The target is a heavy metal transport/detoxification protein from Thermotogae, possibly a single domain of it.

Target sequence: MKVFIDGMTCNHCKIRVEKALAEIEGIKRAVVNLEGGFAVVETEKDIPVEVLKEVIENTGYTFVRIEN

Starting nanobody, numbered sequentially along the chain: QVQLVESGGGSVQAGGSLRLSCVASGDTDSIKNHGWFRQAPGKEREGVAALNTRDGSTYYADSVKGRFTVSLDNAKNTVYLQMNSLKPEDTALYYCAAARIFTSRFLTKGLKLYWGQGTQVTVSA

In silico complex, binder last:
């Protein structure tokens, strides 16, 4: 799935978001596309949207939406 | 990667005090939040106190506000829970927990948490 995130402007932003997403149970892999403003997230189970939003916004960026 | 070991549990009479310790080892620089949880027999595990390592802010369950204090000694990688004015209702198995991300007031479900094995606190009437 794609998780759209606003405010990521640099490589440090990418790393910060990827590390934060990796701390969610059920995420196998997360790769940020800075130019697209999203993360490609591979999961083992359904992830509650509220958890994705909380984790992303605690990194300092804005959760926008999910696309499957 | 991160190991947590609690100590300081025991038996005390109502009105007494105990100080719990939680020593972290391993990749301790990665810890962003510390928490204390407890579980009484027949009840769900509940959050008691939390500490954010970014700004030192703390949060407490309403049932323990004014009686419990969480603190962090970075030099010793040790989190403390000072428990004063203890009540029989505080009887529980107490766990320390850690997360490698910043979270809201308490460490929430759905995150990879690191847990200690727990230390028993028993408060007699």

All structures and binding outcomes here come from computation rather than experiment.

## Round 1: position 114

Arginine in place of Tyr114, in the nanobody's CDR3 loop, ranked higher than the start. The tyrosine had only grazed the target's Glu23, whereas arginine formed a salt bridge with it, a likely source of the gain. The backbone of binder Phe102 also picked up a hydrogen bond to target Asn58. This design became the current lead.

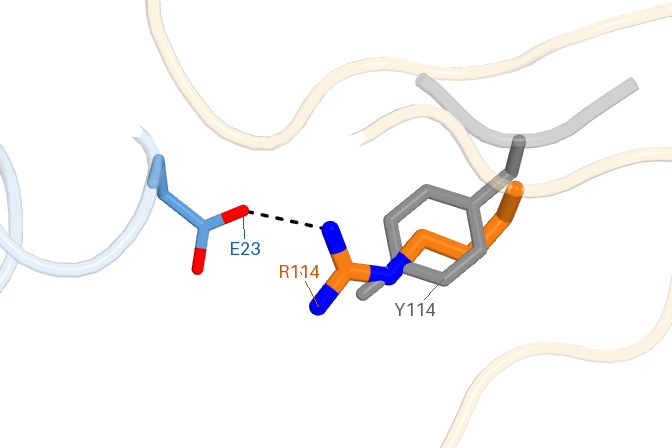
Arginine in place of Tyr114 near Glu23, with the old side chain gray, the new one orange and target residues blue. Throughout, dashed lines are the polar contacts of just the one model drawn; the discussion ignores those that don't recur across predictions.

## Round 2: position 104

Threonine in place of Ser104 left the ranking about level and was not kept. Serine had hydrogen bonded to the target's Glu54 through both backbone and side chain, while threonine hardly reached it. The contacts don't explain why that loss cost so little.

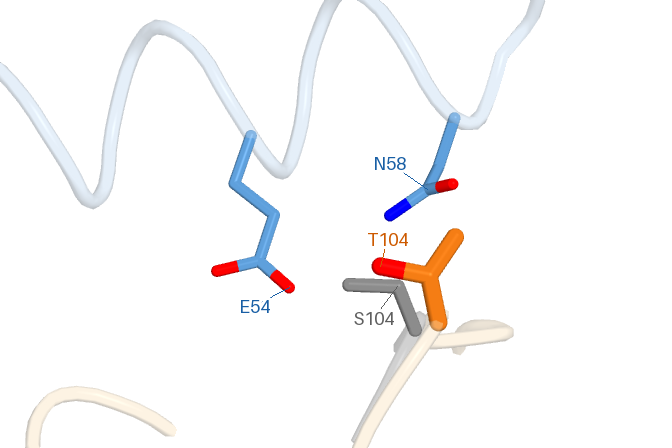
Threonine in place of Ser104, with target Glu54 and Asn58.

## Round 3: positions 110 and 111

Leucine in place of Gly110, with tryptophan in place of Leu111, ranked lower. The glycine had shared a backbone hydrogen bond with target Glu25, and Leu111 had rested against target Ile24. The variant could not be placed reliably, so crowding from the larger side chains is only a guess.

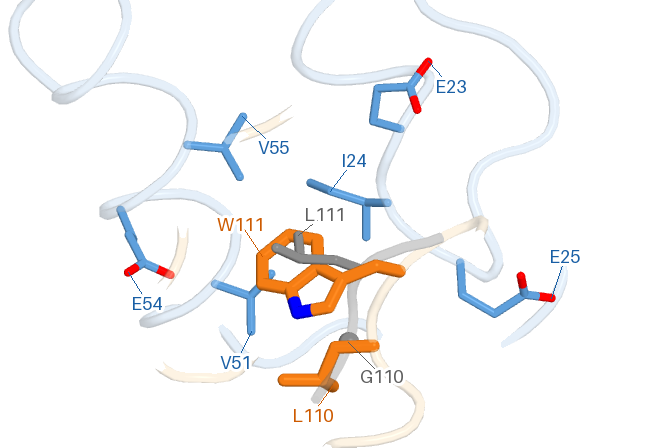
Leucine in place of Gly110 and tryptophan in place of Leu111, near target Ile24 and Glu25.

## Round 4: position 101

Tryptophan in place of Ile101 made little difference, and the current lead stood. Isoleucine had covered the target's Ala20, Glu23 and Val55, spanning two helices. Tryptophan also reached target Arg16, Asn58 and Thr59 and hydrogen bonded to the Val55 backbone, but the wider footprint brought no predicted benefit.

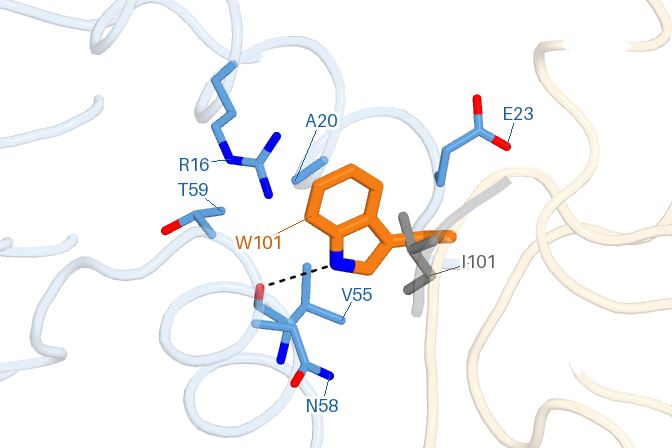
Tryptophan in place of Ile101, with target Arg16, Ala20, Glu23, Val55, Asn58 and Thr59.

## Round 5: positions 103 and 110

Arginine in place of both Thr103 and Gly110 ranked far lower. Thr103 had lightly brushed target Glu54 and Asn58, and Gly110 had bonded to the target's Glu25 backbone. No dependable binding mode emerged, although positive charge might seem suited to this acidic surface.

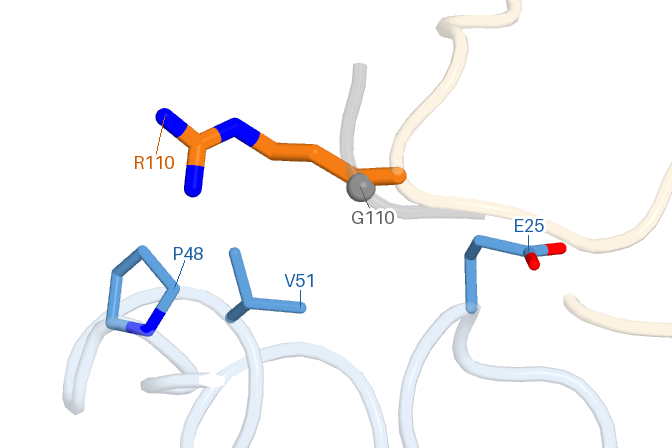
Arginine in place of Gly110, with target Glu25, Pro48 and Val51.

## Round 6: positions 101 and 111

Glutamine in place of Ile101 and threonine in place of Leu111 were together expected to hurt binding badly. The old side chains had lain against the target's Ala20, Glu23, Val55 and Ile24, and the variant had no trustworthy placement. Making two hydrophobic contact residues polar at once may have removed too much nonpolar packing.

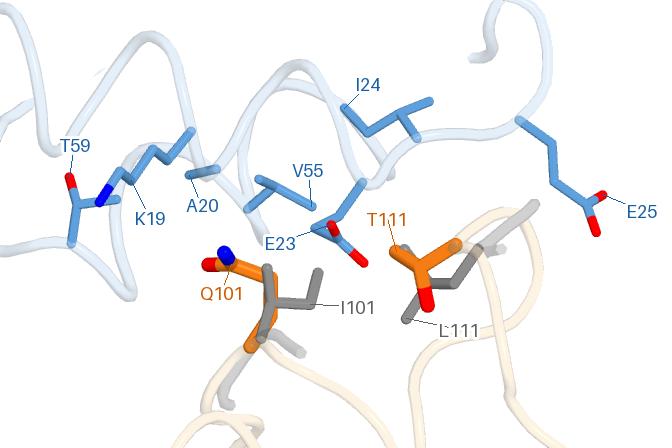
Glutamine in place of Ile101 and threonine in place of Leu111, near target Ala20, Ile24 and Val55.

## Round 7: positions 109 and 114

With threonine in place of Lys109 and methionine in place of Arg114, the design fell far down the ranking. The lysine had only skimmed target Val51, but the arginine had paired with target Glu23, a salt bridge methionine cannot make. That loss is a plausible cause, though the new complex was too uncertain to inspect.

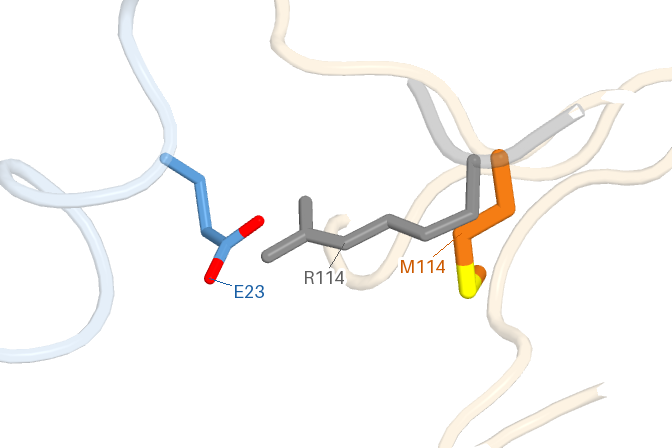
Methionine in place of Arg114, with target Glu23.

## Round 8: positions 105 and 109

Tyrosine in place of Arg105, plus glycine in place of Lys109, ranked higher. Arg105 had made no lasting contact, whereas tyrosine lay against Glu50, Val51 and Glu54 on one target helix. Glycine gave up the lysine's faint touch on Val51. A flat ring covering that helix face probably helped, although the edits were not separated. Both entered the current lead.

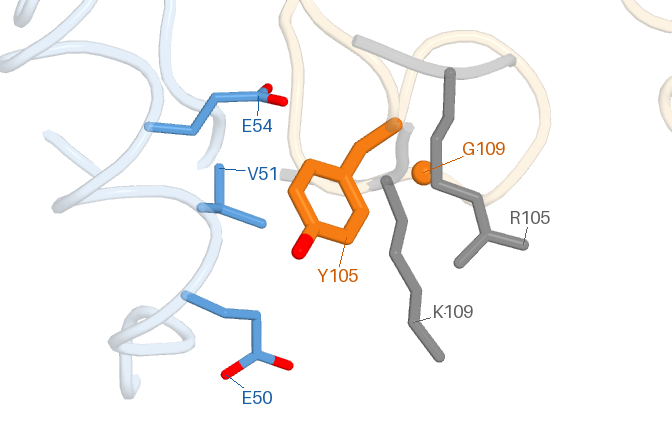
Tyrosine in place of Arg105 and glycine in place of Lys109, near target Glu50, Val51 and Glu54, with the old binder laid onto the new pose.

## Round 9: positions 105 and 110

Tryptophan in place of Tyr105, alongside threonine in place of Gly110, was expected to hurt. Tryptophan still met target Glu50 and Val51 but lost Glu54. Threonine kept the backbone bond to target Glu25 and added contact with Val51. The larger ring may have fitted the helix less well.

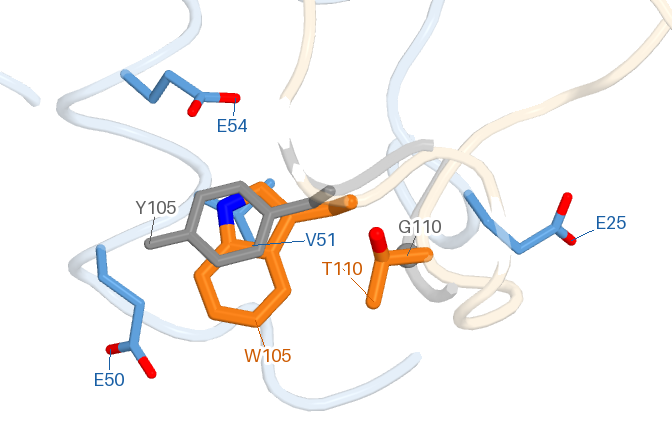
Tryptophan in place of Tyr105 and threonine in place of Gly110, with target Glu25, Glu50, Val51 and Glu54.

## Round 10: positions 104 and 112

Aspartate in place of Ser104 and glycine in place of Lys112 ranked far lower. Serine had bonded to target Glu54, while lysine had lain along target Ala22 through Glu25 and bonded to the backbones of Ala22, Glu23 and Ile27. No convincing complex was predicted. Aspartate could repel Glu54, and glycine removes the lysine's side-chain contacts, so either might be responsible.

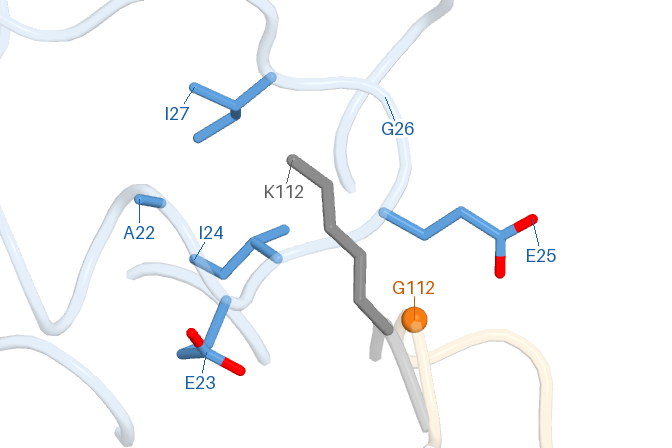
Glycine in place of Lys112 near target Ala22 through Ile27, with the variant laid onto the earlier design's pose.

## Round 11: positions 103 and 110

Histidine in place of Thr103, with asparagine in place of Gly110, brought a large drop in rank. In the current lead, Thr103 hydrogen bonded to target Glu54. Histidine merely leaned on Glu54 and Val51, and binder Tyr105 lost its Glu54 contact. Asparagine retained the backbone bond to target Glu25 and touched Val51, so disruption around Glu54 seems the likelier cause.

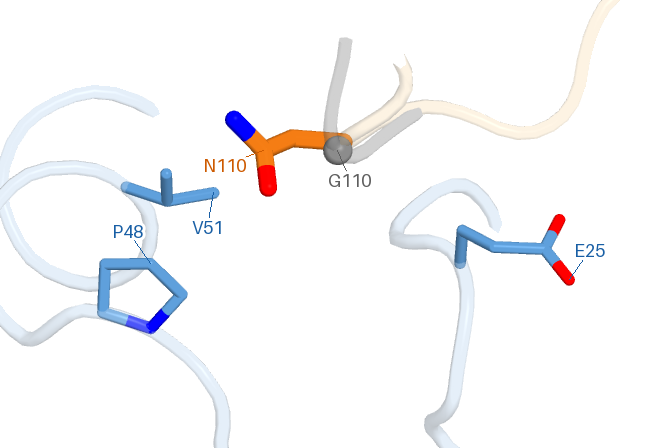
Asparagine in place of Gly110, with target Glu25, Pro48 and Val51.

## Round 12: positions 100 and 110

Isoleucine in place of Arg100 and valine in place of Gly110 ranked about the same and were set aside. Isoleucine sat against target Glu23 as arginine had, suggesting that this contact did not need a charge. Valine preserved the backbone bond to target Glu25 and reached Val51.

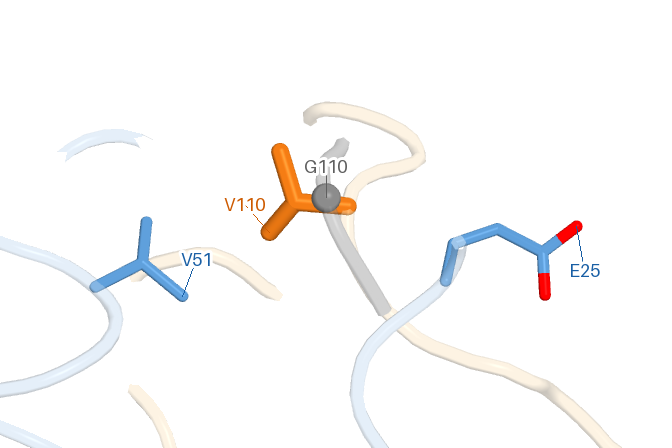
Valine in place of Gly110, with target Glu25 and Val51.

## Round 13: positions 105 and 111

Glycine in place of Tyr105, combined with arginine in place of Leu111, was expected to hurt greatly. Glycine abandoned the ring's contacts with the target helix, and arginine traded contact with target Ile24 for a salt bridge to Glu54. Binder Thr103 and Lys112 also lost their hydrogen bonds to target Glu54 and Ile27, respectively. One new charge pair apparently could not offset all that.

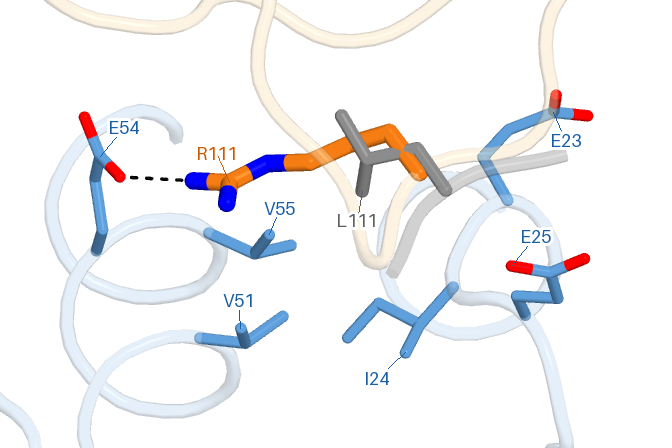
Arginine in place of Leu111, with target Ile24, Val51, Glu54 and Val55.

## Round 14: position 28

Valine in place of Thr28, in CDR1, left the ranking essentially unchanged and was not adopted. Neither residue made consistent contact with the target, which probably explains the indifference.

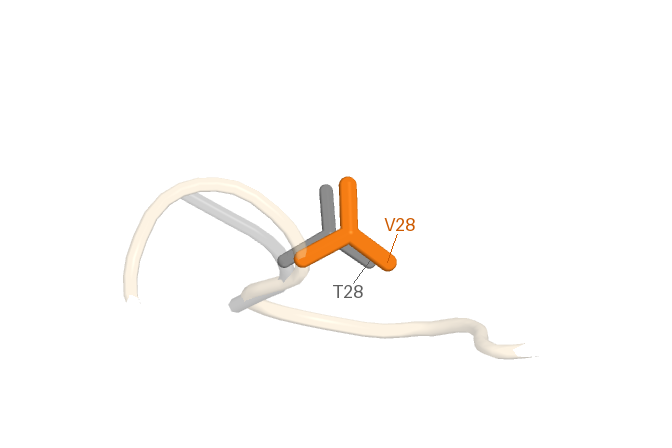
Valine in place of Thr28, with no target residue close enough to be drawn.

## Round 15: positions 103 and 112

Isoleucine in place of Thr103 and arginine in place of Lys112 ranked far below the current lead. Isoleucine touched target Glu54 but had no hydroxyl to bond with it. Arginine kept the lysine's bonds to the target backbone and added one to Ile24, but no longer lay against Ala22 or Ile24. Either the missing hydroxyl or the altered fit could explain the fall.

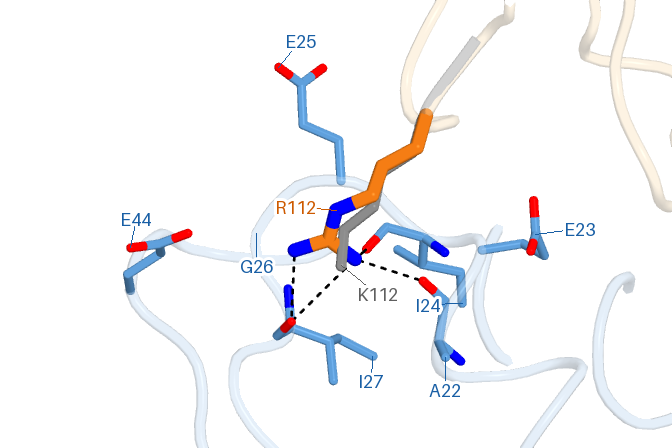
Arginine in place of Lys112, with target Ala22 through Ile27.

## Round 16: positions 103 and 110

Serine in place of Thr103, with arginine in place of Gly110, was expected to help. Serine preserved the hydrogen bond to target Glu54. Arginine kept the backbone bond to target Glu25 and stretched across Pro48 and Val51, while binder Leu111 left target Ile24. Both edits joined the current lead. The same arginine appeared in round 5, which points to position 103 as the trouble then, though the parent designs differed.

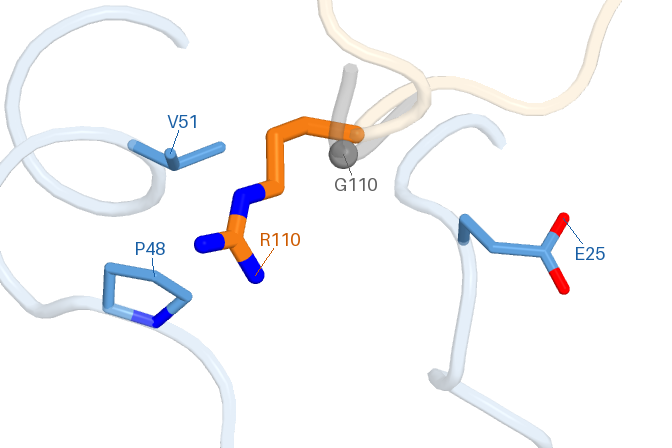
Arginine in place of Gly110, with target Glu25, Pro48 and Val51.

## Round 17: positions 104 and 113

Threonine in place of both Ser104 and Leu113 ranked higher, and both edits were kept. Unlike in round 2, Thr104 retained both hydrogen bonds to target Glu54, and it also nestled against that residue. Position 113 had no persistent contact before or after, and binder Lys112 slipped off target Glu25. The closer fit at Glu54 may have helped, but an indirect effect of Thr113 cannot be excluded.

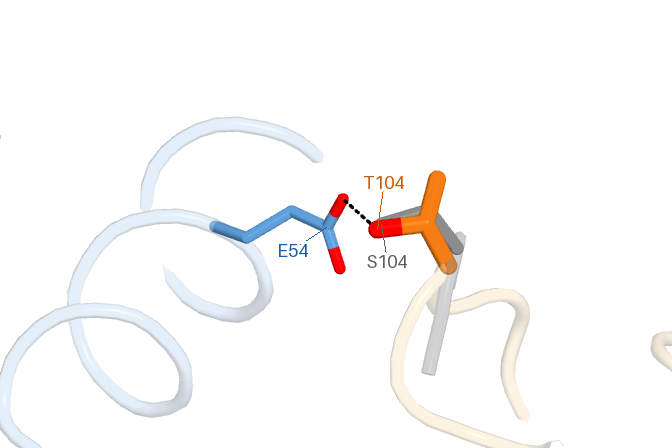
Threonine in place of Ser104, with target Glu54.

## What the predictions favor

The round 17 design was the best overall, ranking far above the start with a confidently predicted interface. It carried Ser103, Thr104, Tyr105, Gly109, Arg110, Thr113 and Arg114.

Final sequence: QVQLVESGGGSVQAGGSLRLSCVASGDTDSIKNHGWFRQAPGKEREGVAALNTRDGSTYYADSVKGRFTVSLDNAKNTVYLQMNSLKPEDTALYYCAAARIFSTYFLTGRLKTRWGQGTQVTVSA

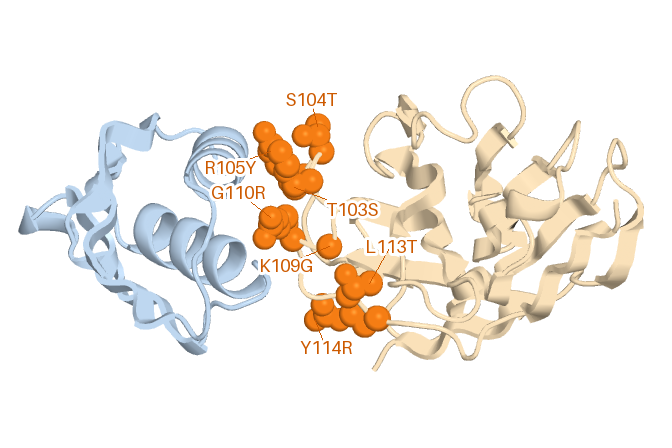
The whole final complex, with the target pale blue, the binder pale orange and side chains that differ from the start as orange spheres.

CDR3 carried the modelled interface. The predictions favor small hydroxyl side chains at binder positions 103 and 104 to bond with target Glu54, and tyrosine at 105 against target Glu50, Val51 and Glu54. They favor a hydrophobic residue at 101 over target Ala20 and Val55, and lysine at 112 bonding to the target backbone at Ala22 and Ile27.

Backbone bonds from binder positions 102, 110 and 112 held target Asn58, Glu25 and Glu23, respectively. Position 110 accepted more than glycine, with arginine adding cover over target Pro48 and Val51. Arginine at 114 was favored on its own, although its salt bridge was not among the final contacts.

The things to avoid, all inferred from paired edits, are larger side chains lacking a hydroxyl at 103, negative charge at 104, polar residues at both 101 and 111, and replacing Tyr105 or Lys112.